Designing an antibody Fv against arsenate reductase

This site on an Actinomycetes arsenate reductase posed a problem of mixed chemistry. A loop of aromatic rings, proline and glycine lay among acidic and basic side chains, so a binder had to cover nonpolar surface while accommodating charges and backbone groups that would otherwise face water.

Target sequence: MSERPSVLFVCVHNAGRSQMAAAFLAHLSGGRVDVRSAGSEPADQVNPAAVAAMAELGIDITAEKPKVLTDQAVIASDVVITMGCGDTCPFYPGKRYEDWVLDDPAGRGVDAVRPIRDEIRRRVESLVAELLPATAG

Starting Fv: VH: QVQLKESGPGLVAPSQSLSITCTVSGFSLTKSNVHWVRQPPGKGLEWLGIINNNGQKFYDSALMSRLSISKDNSKSQVFLKMNSLQSTDTAMYYCASGVGPGIDYMEYWGQGTLVTVSA VL: DVLMTQTPLSLPVSLGDQASISCRSSQISKEPDVNYLVEWYLQKPGQSPKLLIYKNSNRYSGVPDRFSGSGSGTDFTLKISGVEAEDLGVYYCFQASEDTATFGGGTQLEIK

Structure prediction before any mutation:
Amino acid sequence: MSERPSVLFVCVHNAGRSQMAAAFLAHLSGGRVDVRSAGSEPADQVNPAAVAAMAELGIDITAEKPKVLTDQAVIASDVVITMGCGDTCPFYPGKRYEDWVLDDPAGRGVDAVRPIRDEIRRRVESLVAELLPATAG
Amino acid sequence: QVQLKESGPGLVAPSQSLSITCTVSGFSLTKSNVHWVRQPPGKGLEWLGIINNNGQKFYDSALMSRLSISKDNSKSQVFLKMNSLQSTDTAMYYCASGVGPGIDYMEYWGQGTLVTVSA
Amino acid sequence: DVLMTQTPLSLPVSLGDQASISCRSSQISKEPDVNYLVEWYLQKPGQSPKLLIYKNSNRYSGVPDRFSGSGSGTDFTLKISGVEAEDLGVYYCFQASEDTATFGGGTQLEIK
Repeated sequence: MSERPSVLFVCVHNAGRSQMAAAFLAHLSGGRVDVRSAGSEPADQVNPAAVAAMAELGIDITAEKPKVLTDQAVIASDVVITMGCGDTCPFYPGKRYEDWVLDDPAGRGVDAVRPIRDEIRRRVESLVAELLPATAG
Repeated sequence: QVQLKESGPGLVAPSQSLSITCTVSGFSLTKSNVHWVRQPPGKGLEWLGIINNNGQKFYDSALMSRLSISKDNSKSQVFLKMNSLQSTDTAMYYCASGVGPGIDYMEYWGQGTLVTVSA
Repeated sequence: DVLMTQTPLSLPVSLGDQASISCRSSQISKEPDVNYLVEWYLQKPGQSPKLLIYKNSNRYSGVPDRFSGSGSGTDFTLKISGVEAEDLGVYYCFQASEDTATFGGGTQLEIK
């Protein structure tokens, strides 16, 4: 049985930042990381501007659905990364927690989302290098 | 090389305070969690508490009124303080950590430091 | 408060025997469908504890395949097939929950 790192990305709506981060990590890790995302107040759908911005890079997130953050998702994850959801994420002993300060893409068009997407990609590339040091490519 | 090393006072009088320092090397405290565990002579392991990478702390419920855990990330040091010592606090004290992203189990342990509380 | 009840307290074996150690959690989860996982540690005489099993059943790197963990919910088992002299010592189960963590009382594995 192989051991896989597991990461949970959390934002308020699970429609922009956490969806883009989860898609980047799944793509850049080649499926070698268990990836989850959730929102403290999930939206009805993924942000269309985020969908368009990711499609420019050949990454399809159209099938993704925003989902509520649960304690089970946190417990199942080794690393929990919050992206502007404040203190709504529960803390458990022995988890690694990071907070990524990122601009909010909500209500913004593709041109405004691209710099946010690109910053997320850069941070996820660094995370892959930490999680999978022999395969960061 | 990953290492943890505990440094404590050895002998302490009852009702005094215990301070133990865990010095770590080979990894960053900003990316790992550190547990404190003790073992009274001839007895089992007792979990005392944990400080997560982000500074969140959790303590054993029976001891939490007497325990304090803190750290200095820049010095690679984690600190345990316990007040109001009694002879039953005599134990080997360990710090332990998982090293690397996604490692939350106690992969590496220090050698321990014996603290004796003697009237 | 979580209690980890570990049985037996002492387990005398002959080399080559199978050994089985049980751990039961008294855990009460405040969330439905939340399951907490168990780790197993071995402490040899005069040494610090060493990790054997994490997340109920995953062997840590370098741990021989004669060690296997199993269980779910509140009942967990460590099995050792073909006990060797290097396996002697005290075994502990460990579980972290919502805001605390607890070791079991320990099982002394010793030669008959």

All structures, and all verdicts on whether binding rose or fell, came from computation rather than measurement. Numbering runs sequentially along each chain. Binder residues are labelled VH or VL, and unlabelled residues are the target's. The parent means the best design at the time.

At the start, VH F58 lay against target F91, Y92 and P93, while VH N33, N52 and N53 hydrogen-bonded to the nearby backbone. VH D104 paired with K95, and VL Y36 rested on the helix at I75.

With VH I50Q, VH N52V and VL Y54N in trial 1, the binder was predicted to grip the target worse, and the parent stayed. VH I50 had touched P93, and VH N52 had bonded to the backbone of Y92 and G94, which a valine side chain cannot do. VL Y54 had no steady contact. The variant could not be placed reliably, leaving the cause uncertain.

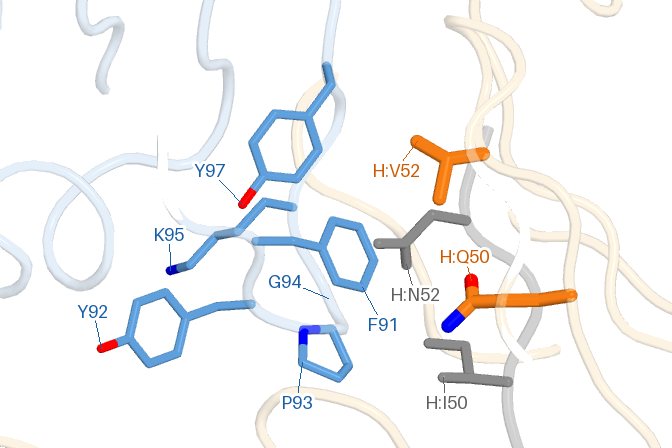
VH N52V and I50Q near target Y92, P93 and G94, with old side chains gray, new ones orange and target residues blue. These views use one predicted model apiece and draw its polar contacts as dashes; the description keeps to bonds found in a majority of the models.

From what the model said, VH D104E and Y105F in trial 2 likely enhanced binding greatly, and both were carried forward. The longer acid kept the K95 salt bridge and G94 contact and now also touched D78, despite their like charges. Its reach may have suited K95 better, though the edits were not separated. VH 105 made no steady contact as either residue. Elsewhere, VL E31 gained a bond to the D71 backbone, and VH K31 drew away from R96 and E130.

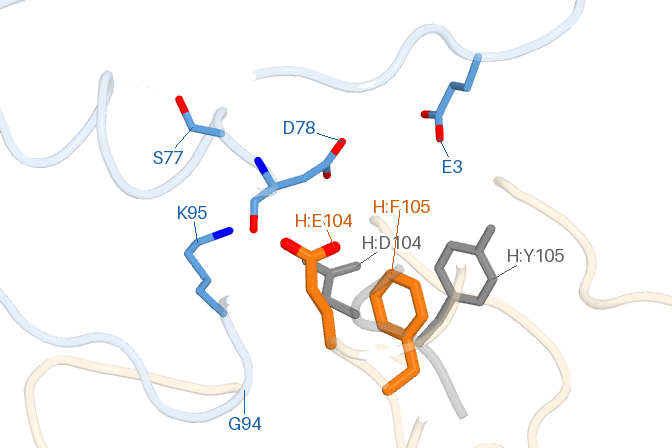
VH D104E and Y105F near target D78, G94 and K95.

In trial 3, the VL E31D, Y54N and S97Y variant was set against the parent, and its predicted binding was far inferior. VL E31 had lain against T70 and D71, while VL Y54 only grazed E3 and VL S97 the F91–P93 loop. A shorter acid might miss the D71 backbone and a tyrosine might crowd the loop, but no dependable structure emerged to check either idea.

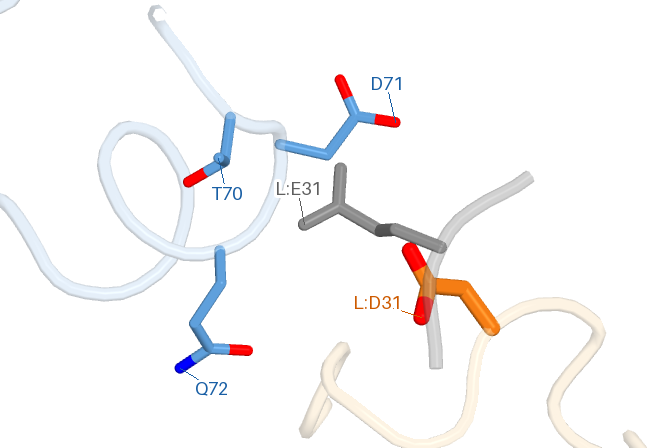
VL E31D near target T70, D71 and Q72.

On the matter of VH K31M, VH I103Y and VL E31H in trial 4, predicted binding suffered. The histidine touched D71 and I75 but lacked the glutamate's backbone bond. The tyrosine lost the isoleucine's contact with R96, and the methionine, like the lysine, merely brushed the target. The whole binder shifted, making blame hard to assign.

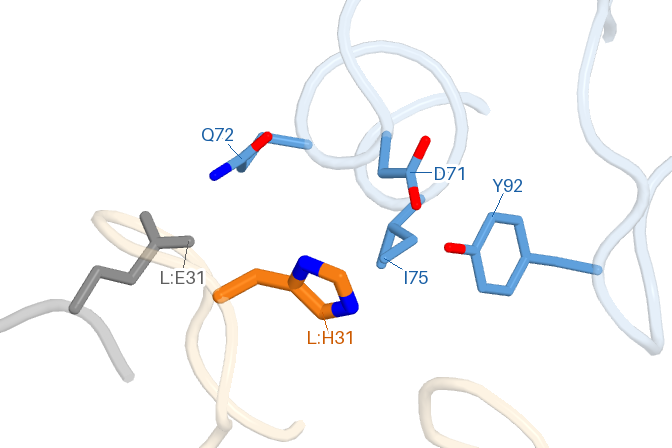
VL E31H near target D71, Q72 and I75, with the old binder laid onto the new pose.

There was reason to expect that VH K31M and VL S97Q, in trial 5, made binding much weaker. Both positions were marginal before and after, VH 31 near E130 and VL 97 near Y92 and P93. Elsewhere, contacts with D78, P90 and the Y97 backbone gave way to others. These exchanges did not explain so large a drop.

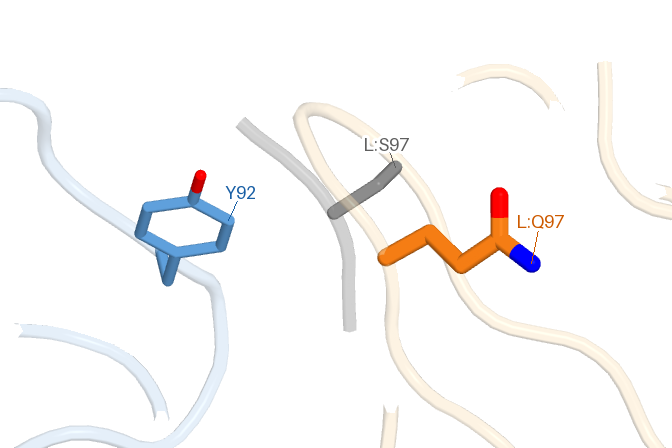
VL S97Q beside target Y92.

Within the binder, the VH N53Q, VH E104Q and VL E31V edits of trial 6 sharply decreased predicted affinity. Each altered a polar contact: VH N53 with the Y97 backbone, VH E104 with K95, and VL E31 with the D71 backbone. Glutamine cannot form a salt bridge, and valine has no polar side chain. Those losses were plausible causes, but the model found no reliable placement.

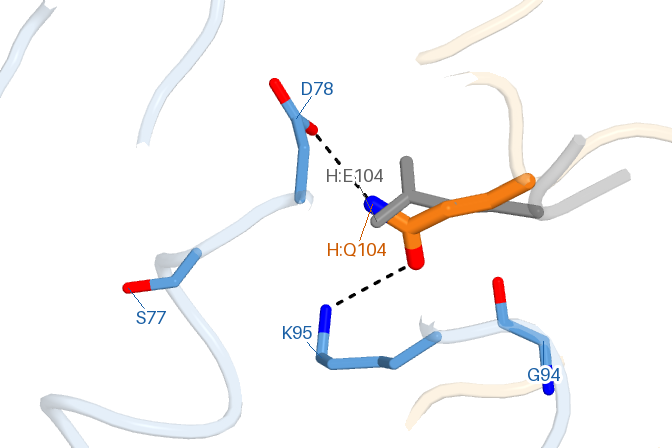
VH E104Q near target D78, G94 and K95.

With VH I50T, G100T and P101I in trial 7, the binder was predicted to grip better, and all three joined the parent. The proline had no steady contact in the previous parent, whereas the isoleucine reached D78 and L131, plausibly burying nonpolar surface at the leucine. VH T50 kept the P93 contact, and VH 100 stayed clear of the target. VH K31 also returned to E130, so no single edit could be credited.

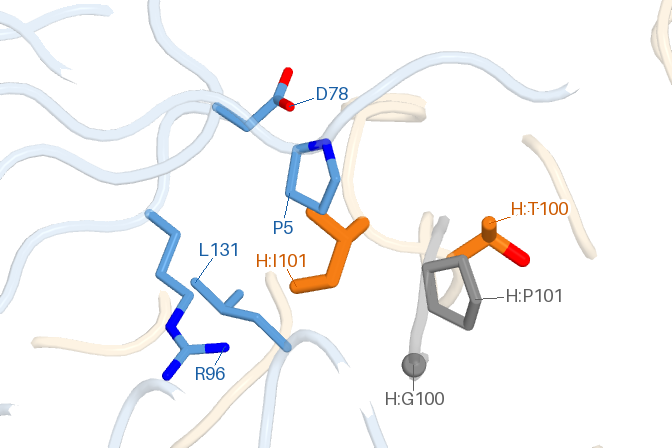
VH P101I and G100T near target P5, D78 and L131.

According to the model, VH G98A, VH M106F and VL D99G in trial 8 likely enhanced binding, and they were carried forward. The aspartate had only skimmed F91 and P93, while the glycine made a backbone-to-backbone hydrogen bond with F91. Removing the side chain may have let the loops approach. Neither VH position had steady target contact before or after, though they may have reshaped CDR-H3. VH W47 and VL A96 now lay on P93, and VH N33 traded its G94 backbone bond for one to P93.

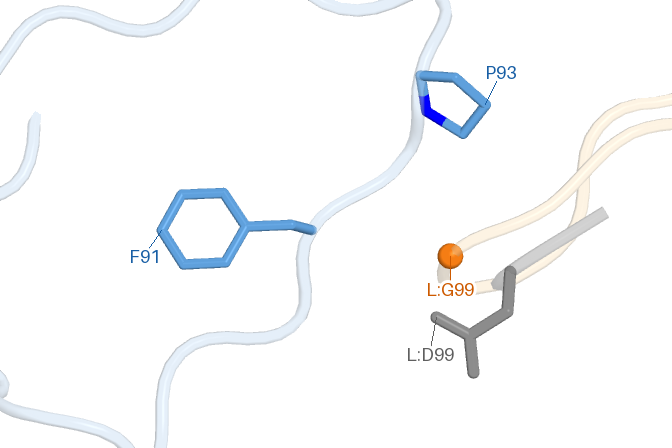
VL D99G near target F91 and P93.

When the VL L37V, S97W and G99R variant of trial 9 was set against this parent, its computed binding was inferior. The arginine lost the F91 backbone bond, consistent with a need for glycine's small size or flexibility. The shorter valine no longer reached I75, and the tryptophan gained no firmer hold on the loop than serine had.

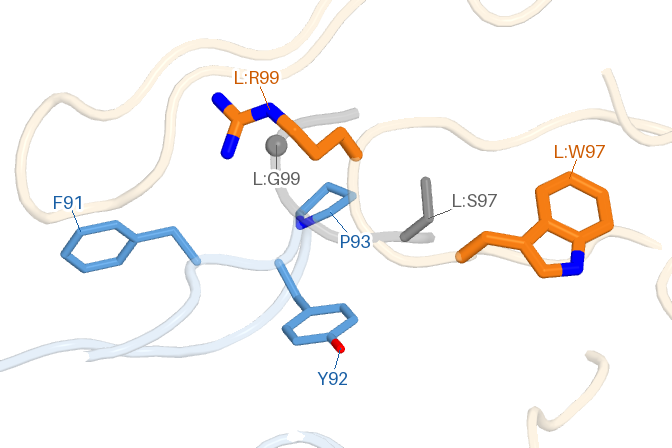
VL G99R and S97W near target F91, Y92 and P93.

As for VH I101F and VL A96K in trial 10, modelled binding suffered. The phenylalanine kept D78 and L131 but exchanged P5 for V79. The lysine left the alanine's place on P93 for Y92 and K95, bringing positive charges together. Repulsion there was a reasonable suspect, so the ring itself could not be judged.

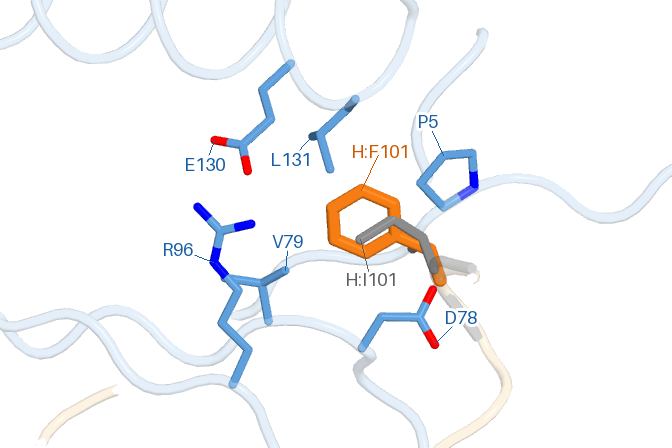
VH I101F near target P5, D78, V79 and L131.

In trial 11, VH N53G, VH Q56F and VL N35P were expected to make binding weaker. Glycine gave up the asparagine's bond to the Y97 backbone. Proline, which has no backbone NH, lost the main-chain bond to Q72. The phenylalanine touched F91 as the glutamine had, apparently without making up for the missing bonds.

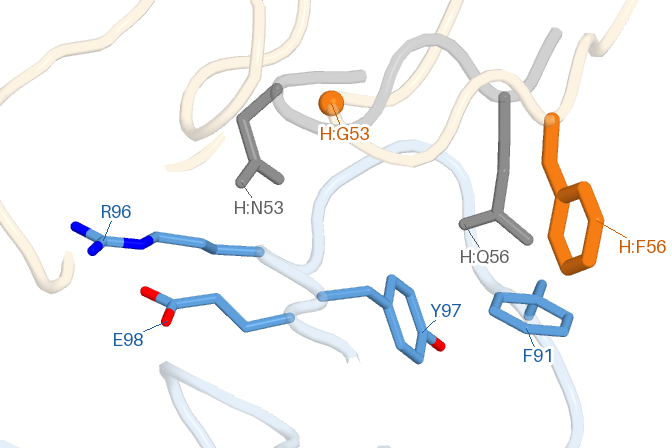
VH N53G and Q56F near target F91 and Y97.

Within the binder, VH E104T, VL E31H and VL Y36E in trial 12 decreased computed affinity. The short, neutral threonine lost the K95 salt bridge, and the new glutamate lost the tyrosine's nonpolar contact with I75. The histidine touched the helix without the old bonds to the D71 and Q72 backbone. As with the earlier VL E31H variant, the binder shifted.

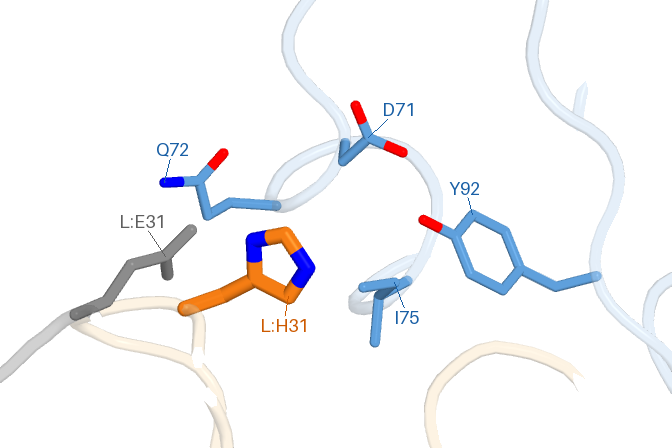
VL E31H near target D71, Q72 and I75, with the old binder laid onto the new pose.

With VH N33W and N52W in trial 13, the binder was predicted to grip far worse. VH N33 had bonded to the P93 and K95 backbone, while VH N52 had only brushed Y97. The tryptophans spread along the stretch from F91 to Y97, but those bonds vanished, and VH W47 and T50 came off P93. The bulky rings probably displaced a closer fit.

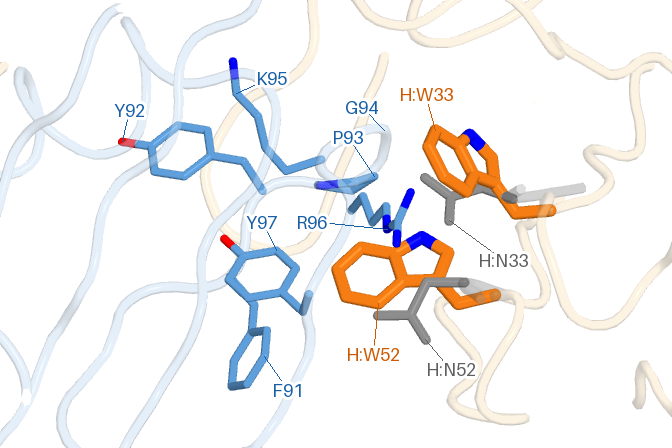
VH N52W and N33W along target F91 to Y97.

From what the model said, VH F58W, VL N35R and VL G99E in trial 14 likely diminished binding. The tryptophan kept the contacts with F91, Y92 and P93, and the arginine kept the main-chain bond to Q72. The glutamate lost the F91 bond, which had now been absent with every side chain tried at VL 99. VH W47 and VL A96 also left P93.

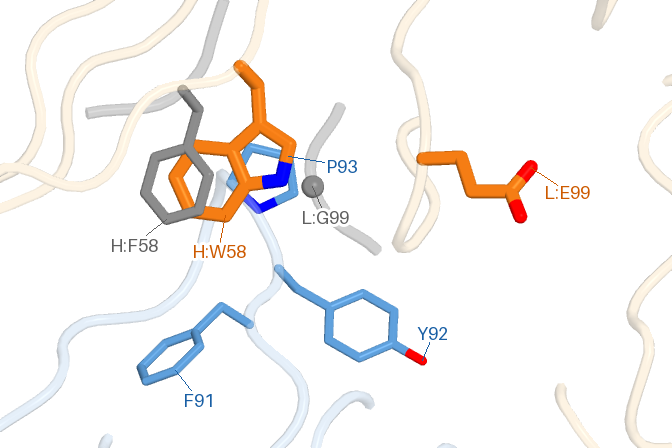
VH F58W and VL G99E near target F91, Y92 and P93.

The VH F58W, VH E104Y and VL L37F variant of trial 15 was compared with the parent, and its predicted binding was inferior. The tyrosine hydrogen-bonded to D78 and K95 but gave up the salt bridge. The tryptophan lost Y92, and the phenylalanine only grazed I75, where leucine had sat firmly. VH W47 and VL A96 again left P93, suggesting that the larger ring at VH 58 disturbed that fit.

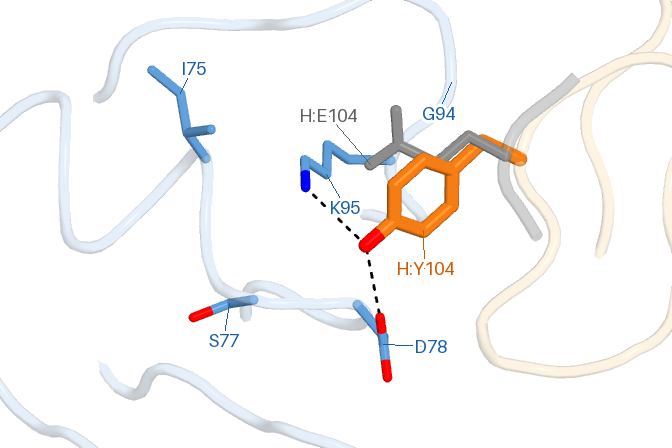
VH E104Y near target D78, G94 and K95.

On the matter of VH F58I and VL A101Y in trial 16, predicted binding suffered badly. The isoleucine kept F91 and P93 but lost Y92. The tyrosine pressed on P93, which the alanine had scarcely reached, and VH W47 lost that contact. Either the missing ring or crowding at the proline could have been responsible.

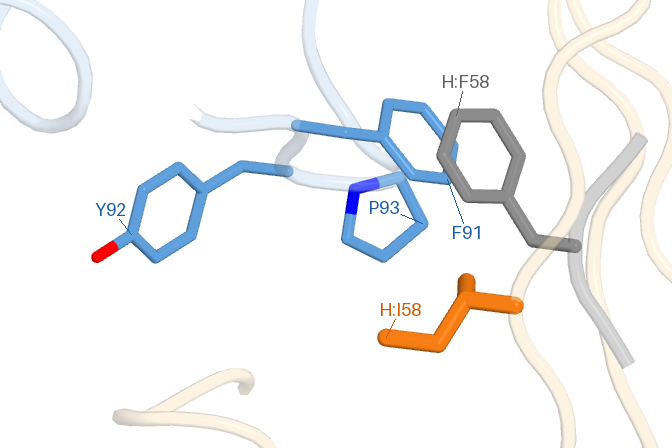
VH F58I near target F91, Y92 and P93.

There was reason to expect that VH T50I, VL D33N and VL A96V, in trial 17, made binding weaker. The isoleucine still touched P93, the valine added Y92 to its P93 contact, and VL 33 remained marginal at Q72. However, VH F58 lost P93, VH Q56 lost F91, and the VH N33 bond moved from P93 to G94. Even modest added bulk may have unseated the loop.

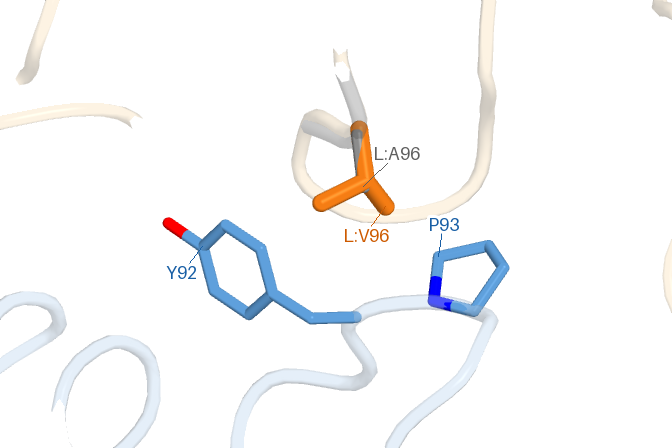
VL A96V near target Y92 and P93.

The best design overall came from trial 8. It carried VH I50T, G98A, G100T, P101I, D104E, Y105F and M106F with VL D99G. It was predicted to bind far better than the start, with a confidently modelled interface.

Final Fv: VH: QVQLKESGPGLVAPSQSLSITCTVSGFSLTKSNVHWVRQPPGKGLEWLGTINNNGQKFYDSALMSRLSISKDNSKSQVFLKMNSLQSTDTAMYYCASAVTIGIEFFEYWGQGTLVTVSA VL: DVLMTQTPLSLPVSLGDQASISCRSSQISKEPDVNYLVEWYLQKPGQSPKLLIYKNSNRYSGVPDRFSGSGSGTDFTLKISGVEAEDLGVYYCFQASEGTATFGGGTQLEIK

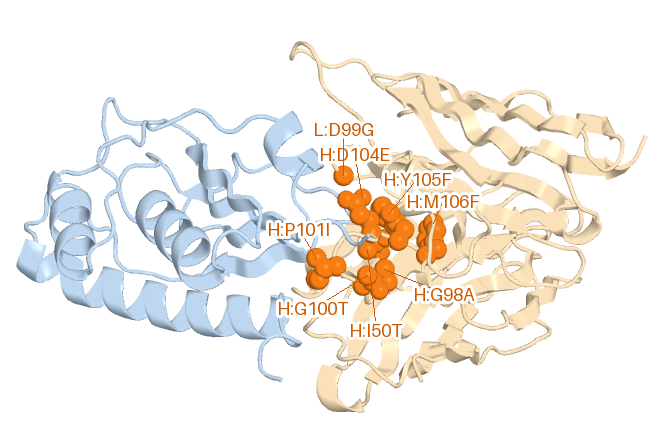
The final complex, with the target pale blue, the binder pale orange and side chains that differ from the start as orange spheres.

Because edits always came in groups, the preferences at single positions remain inferences. The predictions favored a close fit around target P93, with aromatic VH F58, W47 and F105 alongside small VH T50 and VL A96, and glycine at VL 99 for the backbone bond to F91. They favored asparagines at VH 33 and 53 for the target's exposed backbone, glutamate at VH 104 for K95, and glutamate at VL 31 for the D71 and Q72 backbone. Nonpolar support came from VH I101 on P5 and L131 and from VL Y36 and L37 on I75, while VH K31 paired with E130 and VL K55 with E3 and D78. The predictions went against adding bulk around P93, placing positive charge beside K95, and giving up a backbone bond or salt bridge for broader contact.